# A nanobody against UPF0102 protein GCM10011489_18030

The surface that this nanobody covers on UPF0102 protein GCM10011489_18030, from Actinomycetes, combines an arginine-bearing helix, the edge of a β-strand and the C-terminal loop, with another helical stretch to one side. All structures and outcomes here are predictions from computation, and none has been checked by experiment.

Target: MSRAELGRWGEDVAAEYLGSLGWVILERNWCAVRSVAGVAGELDIIAVDGETLVVVEVKTRAGGLYDDPAEAVTRAKLAKMRSLTRAWLSGSERYWPTVRFDVVSVHRDDIDDRRIRHLRGVF

Starting nanobody: EVKLVESGGGLVQPGGSLRLSCAASGFAVSIADMAWYRQTPGKQRDLVADIFDSGGLEYGDSVKGRFTISRDNTKNTVYLQMNSLKPEDTAVYYCTAEFRDPLNPGNAIVSWGQGTQVTVSS

Here is the predicted structure of the unmutated complex.
């Protein structure tokens, strides 16, 4: 399985998981125009949990030791996510006063099993 | 309760200057990422300038060297000093804030002002 195929699989798993929570998915792989966001980049999943807009970074891993601690995004990645999110919000017709940044880690075991860890509110 | 009020817009000739103000209430600007965006009719908002809670700065490419964002914590106000104004700077300028929700840690509050018009024409 290529890195790209693994990434797509992980995002599909994350989207299915978020849907099982009753969240509404608004965007997947949303790409910002640099002039709007100040940076080039992409947001993995934009979803709604009740009244809260949730931007979800998906991390996918296959094989190796499972024993990863709960993972947050780096400070630089979070700053980029925040800038991209403001760009998305600037074009939204709906007002979103509350935003949350989550991480969903998807680990694929050797036998094609999957484990999901969900870190809520890494901001 | 969170509120941003922009002011200082107006009509100015090319080459002129304006200073925009964004007065904040309901939170301290010192704990927030504050930014200015601008929008022309029919287009999405573009980033003009960003001042992070760390003090870091970022500017849109078209305004670098001409515009300066700053923060006055005692007045709870963010400014955009705009020098050497050009007709293409004509837009509605919006202030925005993003900060940690004190009541729901892990959430961010994002707020936008109503905007102030800047018109640059001879």

Numbering is sequential along each chain and follows no antibody scheme. At the start, binder Asp33, Asp50 and Glu98 form salt bridges with the target helix at Arg82 and Arg86. In the binder's CDR3 loop, Ala108 and Val110 make backbone hydrogen bonds to target Val99 and Pro97, respectively. Each trial mutates the incumbent, the best design so far, and is compared with it.

Trial 1. G106P+N107M+V110T is disfavored by the calculation. In the incumbent, binder Asn107 rests on target Thr98, and binder Val110 on target Leu89 and Val99. Threonine would bring a hydroxyl to that nonpolar patch, but the variant cannot be placed reliably, and no single mutation can be blamed.

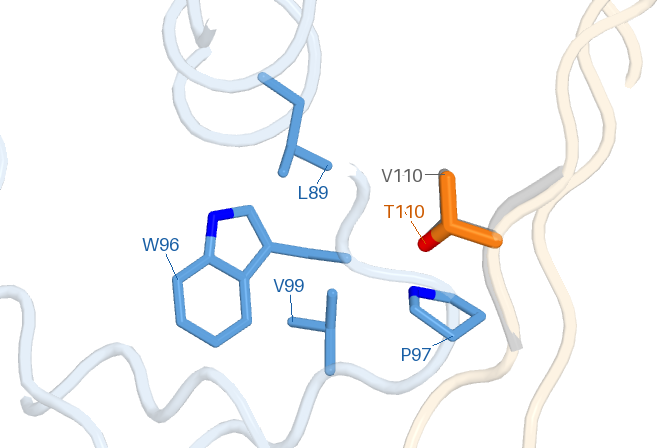
V110T overlaid on the incumbent's pose, with the old side chain gray, the new one orange, and target Leu89, Trp96, Pro97 and Val99 blue. Throughout, dashed lines are the polar contacts of just the one model drawn; the text goes by what most predictions agree on, which may be fewer bonds.

Trial 2. F99M gives a predicted loss. Binder Phe99 only grazes target Phe123, yet methionine leaves the binding mode uncertain. The ring may help to shape CDR3.

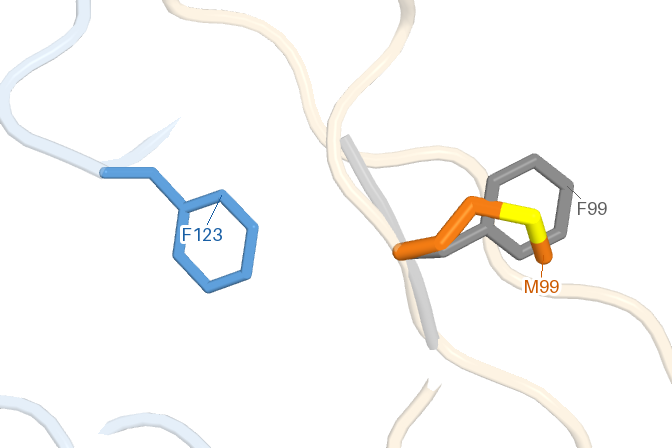
F99M beside target Phe123.

Trial 3. E98D is strongly favored and becomes the incumbent. The shorter acid keeps the salt bridges to target Arg82 and Arg86, and trades packing on Arg82 for a hydrogen bond involving the backbone. Binder Asp53 also gains a salt bridge to Arg82. Removing a methylene plausibly lets this arginine settle better among the binder's carboxylates.

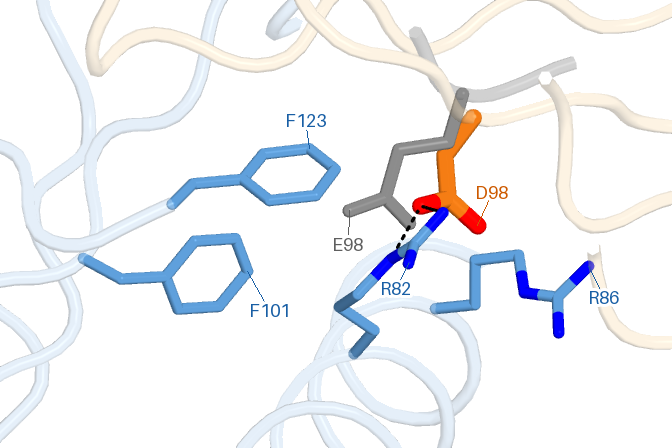
E98D with target Arg82, Arg86, Phe101 and Phe123.

Trial 4. A32R+M34P+G106K brings a large predicted loss. The original residues touch the target lightly at most, and no dependable complex emerges. Proline may distort CDR1, or the added positive charges may suit an arginine-rich surface poorly.

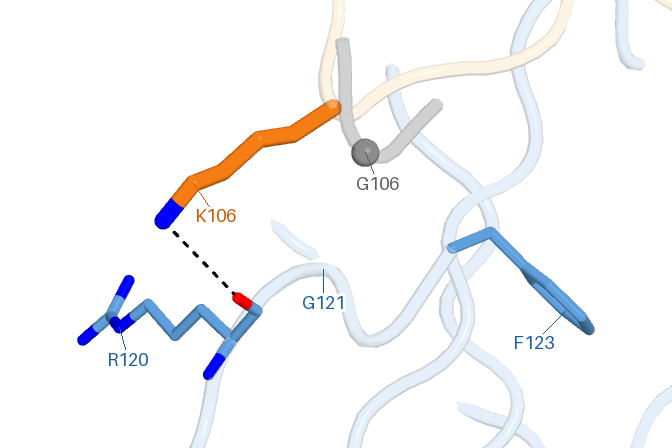
G106K near target Arg120, Gly121 and Phe123.

Trial 5. The calculation strongly disfavors P105S. Binder Pro105 has no lasting contact with the target, and the variant has no trustworthy placement, so contacts offer no explanation. Proline's rigidity may hold the CDR3 turn.

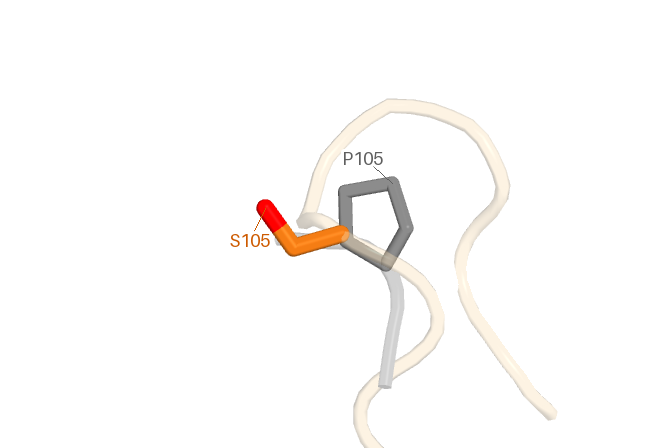
P105S overlaid on the incumbent's pose, with no target residue near enough to draw.

Trial 6. F99L produces a large predicted loss. Binder Phe99 merely brushes target Arg82 and Phe123, but leucine, like methionine, leaves the complex poorly defined. Hydrophobicity alone seems not to replace the aromatic ring.

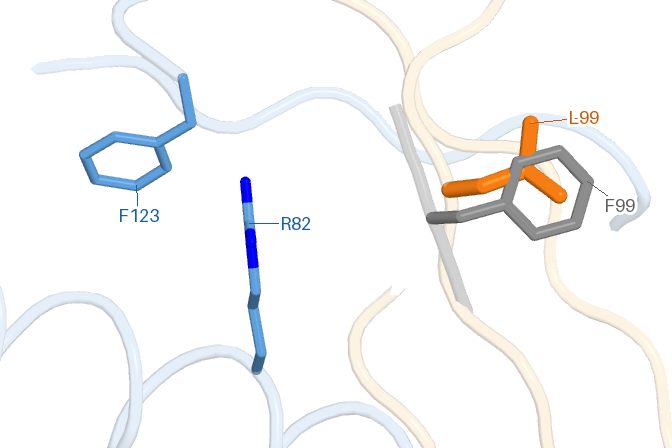
F99L with target Arg82 and Phe123.

Trial 7. V110L is strongly disfavored. Binder Val110 lies against target Leu89 and Val99 while its backbone bonds to Pro97, whereas leucine yields no reliable arrangement. A compact, β-branched side chain probably fits both the space and the extended backbone better.

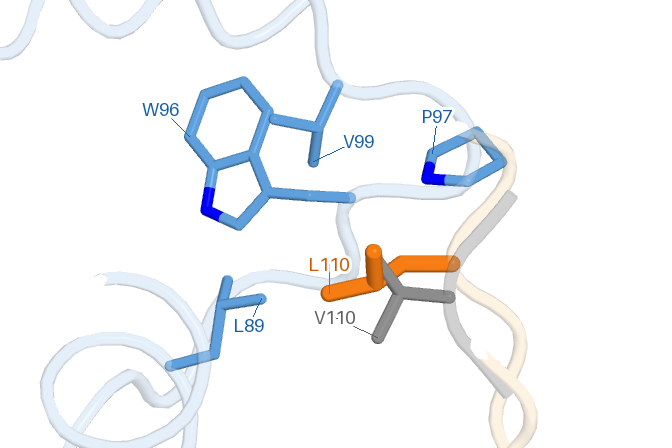
V110L among target Leu89, Trp96, Pro97 and Val99.

Trial 8. For A32I+D50S+G106D, the predicted loss is large. Serine removes the charge that pairs binder Asp50 with target Arg86, while the other sites had little contact to lose. That bridge is a likely cause, although it is not tested alone and the new geometry is uncertain.

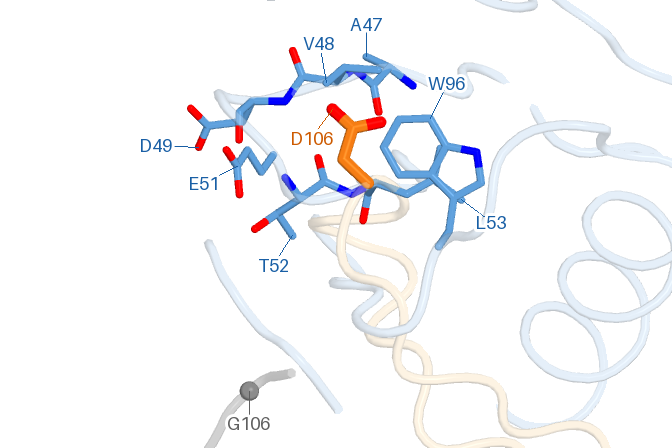
G106D overlaid on the incumbent's pose, with target residues including Asp49, Glu51 and Trp96.

Trial 9. E58N+D101N+G106N is heavily disfavored. Binder Glu58 skims target Gly38, binder Asp101 has no steady partner, and Gly106 makes only glancing contacts. The variant finds no convincing placement, which these faint contacts do not explain.

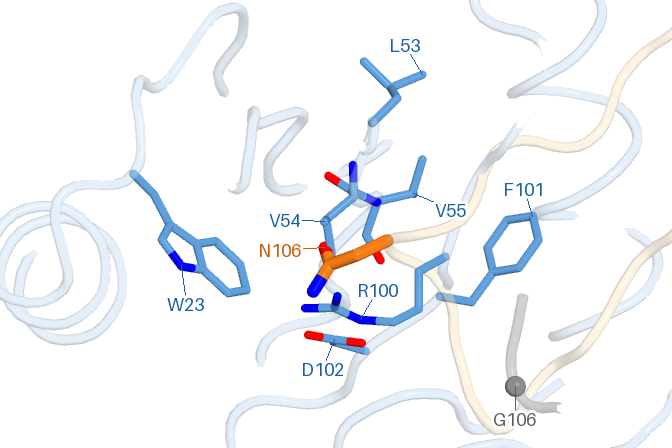
G106N overlaid on the incumbent's pose, with target residues including Arg100, Phe101 and Asp102.

Trial 10. A32V+D53E+D98E leads to a large predicted loss. The binder's acids at 53 and 98, both paired with target Arg82, grow longer, and the complex becomes uncertain. The reversal of trial 3 may be enough to account for this, suggesting that reach matters as well as charge.

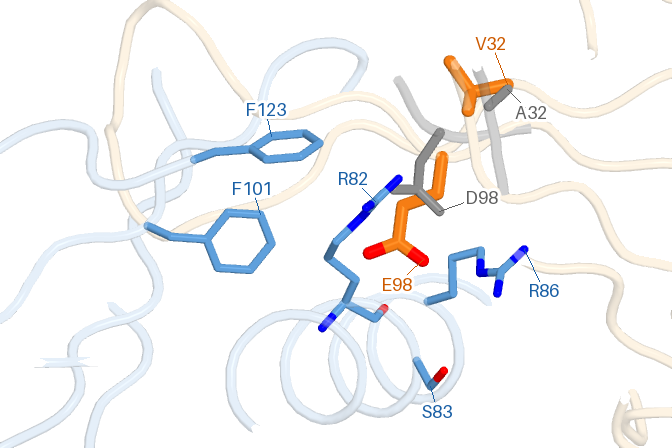
D98E and A32V overlaid on the incumbent's pose, with target residues including Arg82, Ser83 and Arg86.

Trial 11. G106Y is strongly disfavored by the calculation. Tyrosine presses on target Gly121, which glycine only brushed, and binder Phe52 meets target Ala79. However, the backbone hydrogen bond from binder Leu47 to target Ser35 disappears. The bulky ring may shift the whole nanobody at a cost exceeding the added packing.

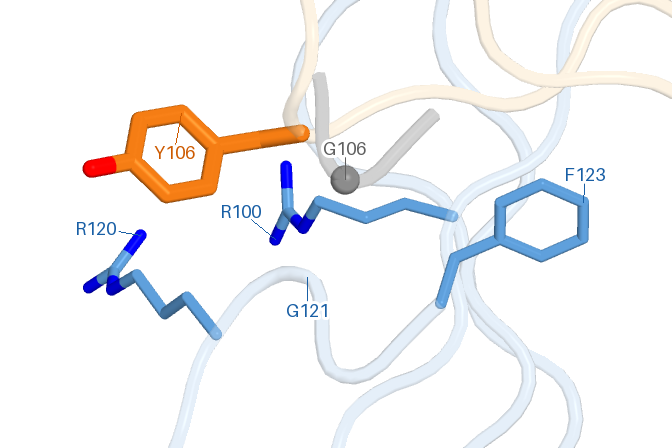
G106Y with target Arg100, Arg120, Gly121 and Phe123.

Trial 12. D33P+D50A+D98F incurs a large predicted loss. Each mutation removes a carboxylate paired with target Arg82, Arg86 or both, and no credible complex remains. Together they probably leave those arginines short of countercharge, though proline could also disturb CDR1.

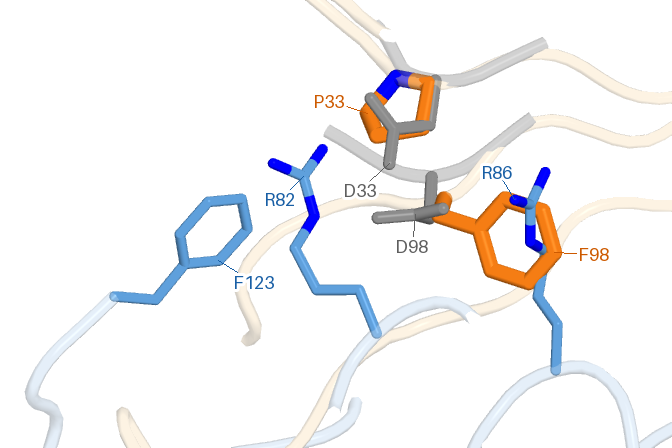
D98F and D33P overlaid on the incumbent's pose, with target Arg82, Arg86 and Phe123.

Trial 13. I109V is disfavored. Either side chain makes only light contact around target Pro97. Elsewhere, binder Asn107 moves from target Thr98 to Arg100, and binder Leu47 loses its bond to target Ser35, so the cost may be indirect.

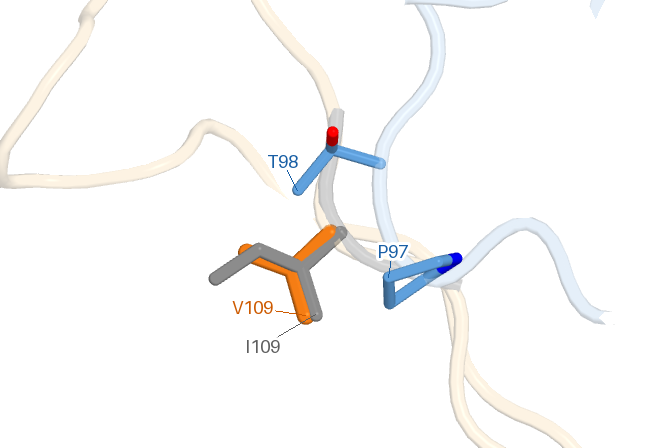
I109V beside target Pro97 and Thr98.

Trial 14. N107Q results in a large predicted loss. The longer amide leaves target Thr98 and lies against target Arg100. The same switch accompanies the loss in trial 13, which suggests that Thr98 is the better partner.

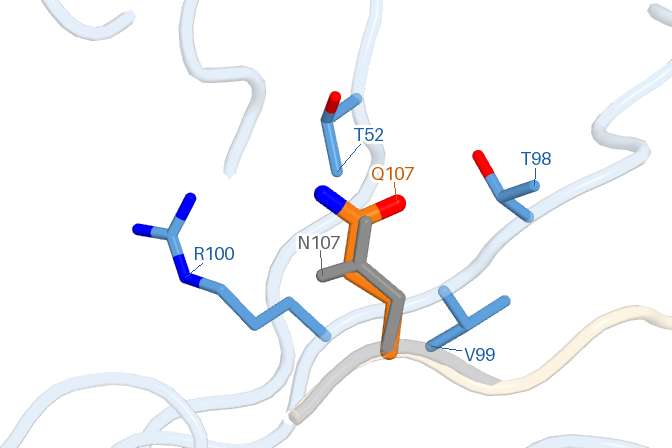
N107Q with target Thr52, Thr98, Val99 and Arg100.

Trial 15. A108Y gives a predicted gain and is carried forward with E98D. The backbone bond to target Val99 persists, while side-chain packing moves from target Phe123 to Arg82 and Phe101. The ring plausibly fills space that alanine cannot reach. Farther away, target Arg34 gains a salt bridge with binder Asp61 but also nears the like charge of binder Lys64.

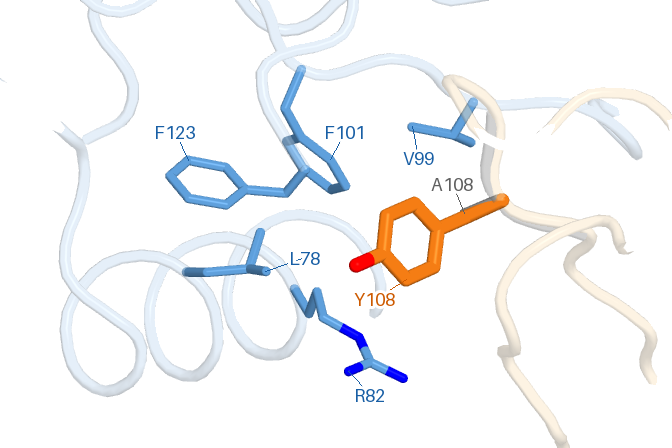
A108Y among target Leu78, Arg82, Val99, Phe101 and Phe123.

Trial 16. D98M+R100L+G106H is favored and becomes the incumbent. Binder Met98 exchanges salt bridges for packing against target Arg82, Val99 and Phe101, and binder Tyr108 now also leans on Val99. Binder Leu100 stays against target Phe123 without arginine's hydrogen bond to its backbone. Binder His106 bonds to the backbone of target Gly121 and lies against Gly121 and Phe123. A larger nonpolar patch may outweigh the lost polar contacts while other acids still pair with the arginines, but the contributions cannot be separated.

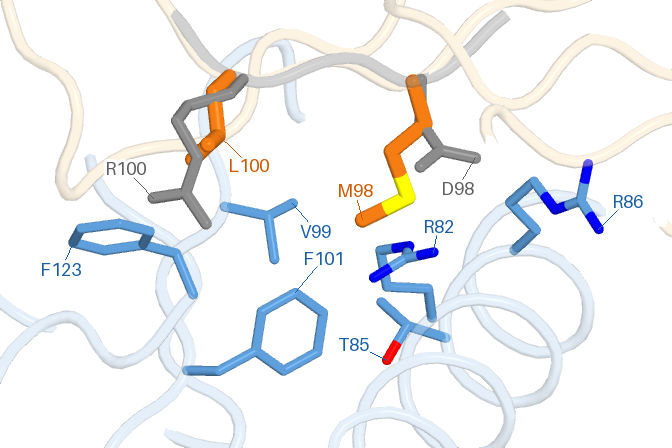
D98M and R100L with target residues including Arg82, Val99, Phe101 and Phe123.

Trial 17. M98Q+Y108S+V110L is strongly disfavored, and its binding mode is unresolved. All the original side chains converge on target Val99. Glutamine adds polarity, serine removes the ring, and leucine was already costly alone in trial 7, so any of them could contribute.

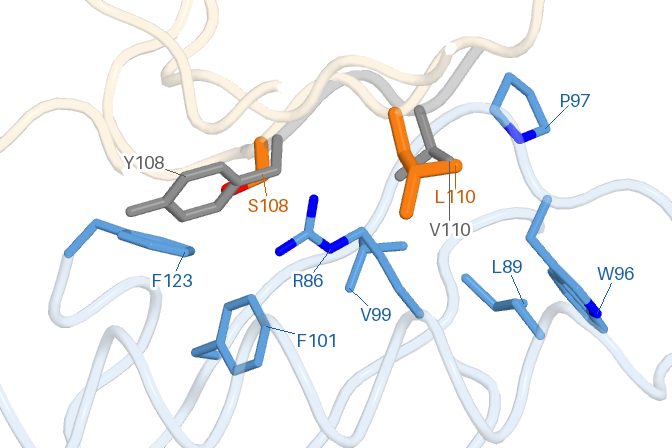
Y108S and V110L with target residues including Leu89, Pro97, Val99 and Phe101.

The best design overall comes from trial 16. It differs from the start by E98M+R100L+G106H+A108Y and represents a large predicted gain, with a confidently modelled interface.

Final nanobody: EVKLVESGGGLVQPGGSLRLSCAASGFAVSIADMAWYRQTPGKQRDLVADIFDSGGLEYGDSVKGRFTISRDNTKNTVYLQMNSLKPEDTAVYYCTAMFLDPLNPHNYIVSWGQGTQVTVSS

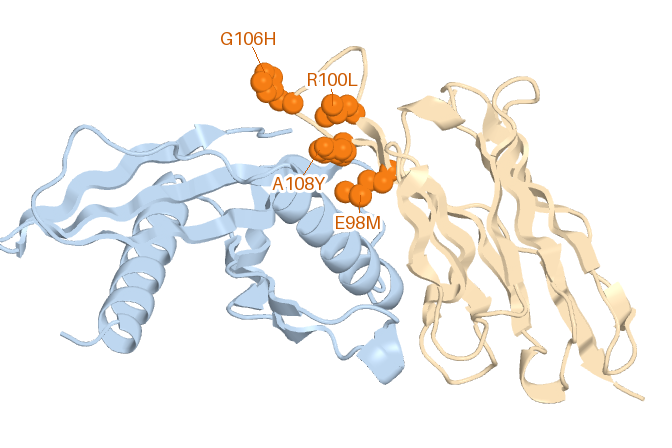
The final complex, with the target pale blue, the binder pale orange and the side chains that differ from the start as orange spheres.

Against this target, the predictions favor acids around the helix arginines: binder Asp33 and Asp53 for target Arg82, and binder Asp50 for target Arg86. At binder position 98, aspartate is preferred to glutamate, while methionine is favored in combination with Leu100 and His106, which cover the target's C-terminal loop.

Along the target strand, they favor backbone pairing through binder positions 108 and 110, with tyrosine at 108 reaching target Phe101, compact valine at 110 against target Leu89 and Val99, and asparagine at 107 on target Thr98. The binder's framework residues Tyr37 and Trp112 rest on target Ser90.

The predictions argue against stripping several acids at once, lengthening the binder's side chains at 107 or 110, shortening Ile109, or placing tyrosine at 106. They also favor keeping binder Phe99 and Pro105, which have little contact with the target but may shape the loop that meets it.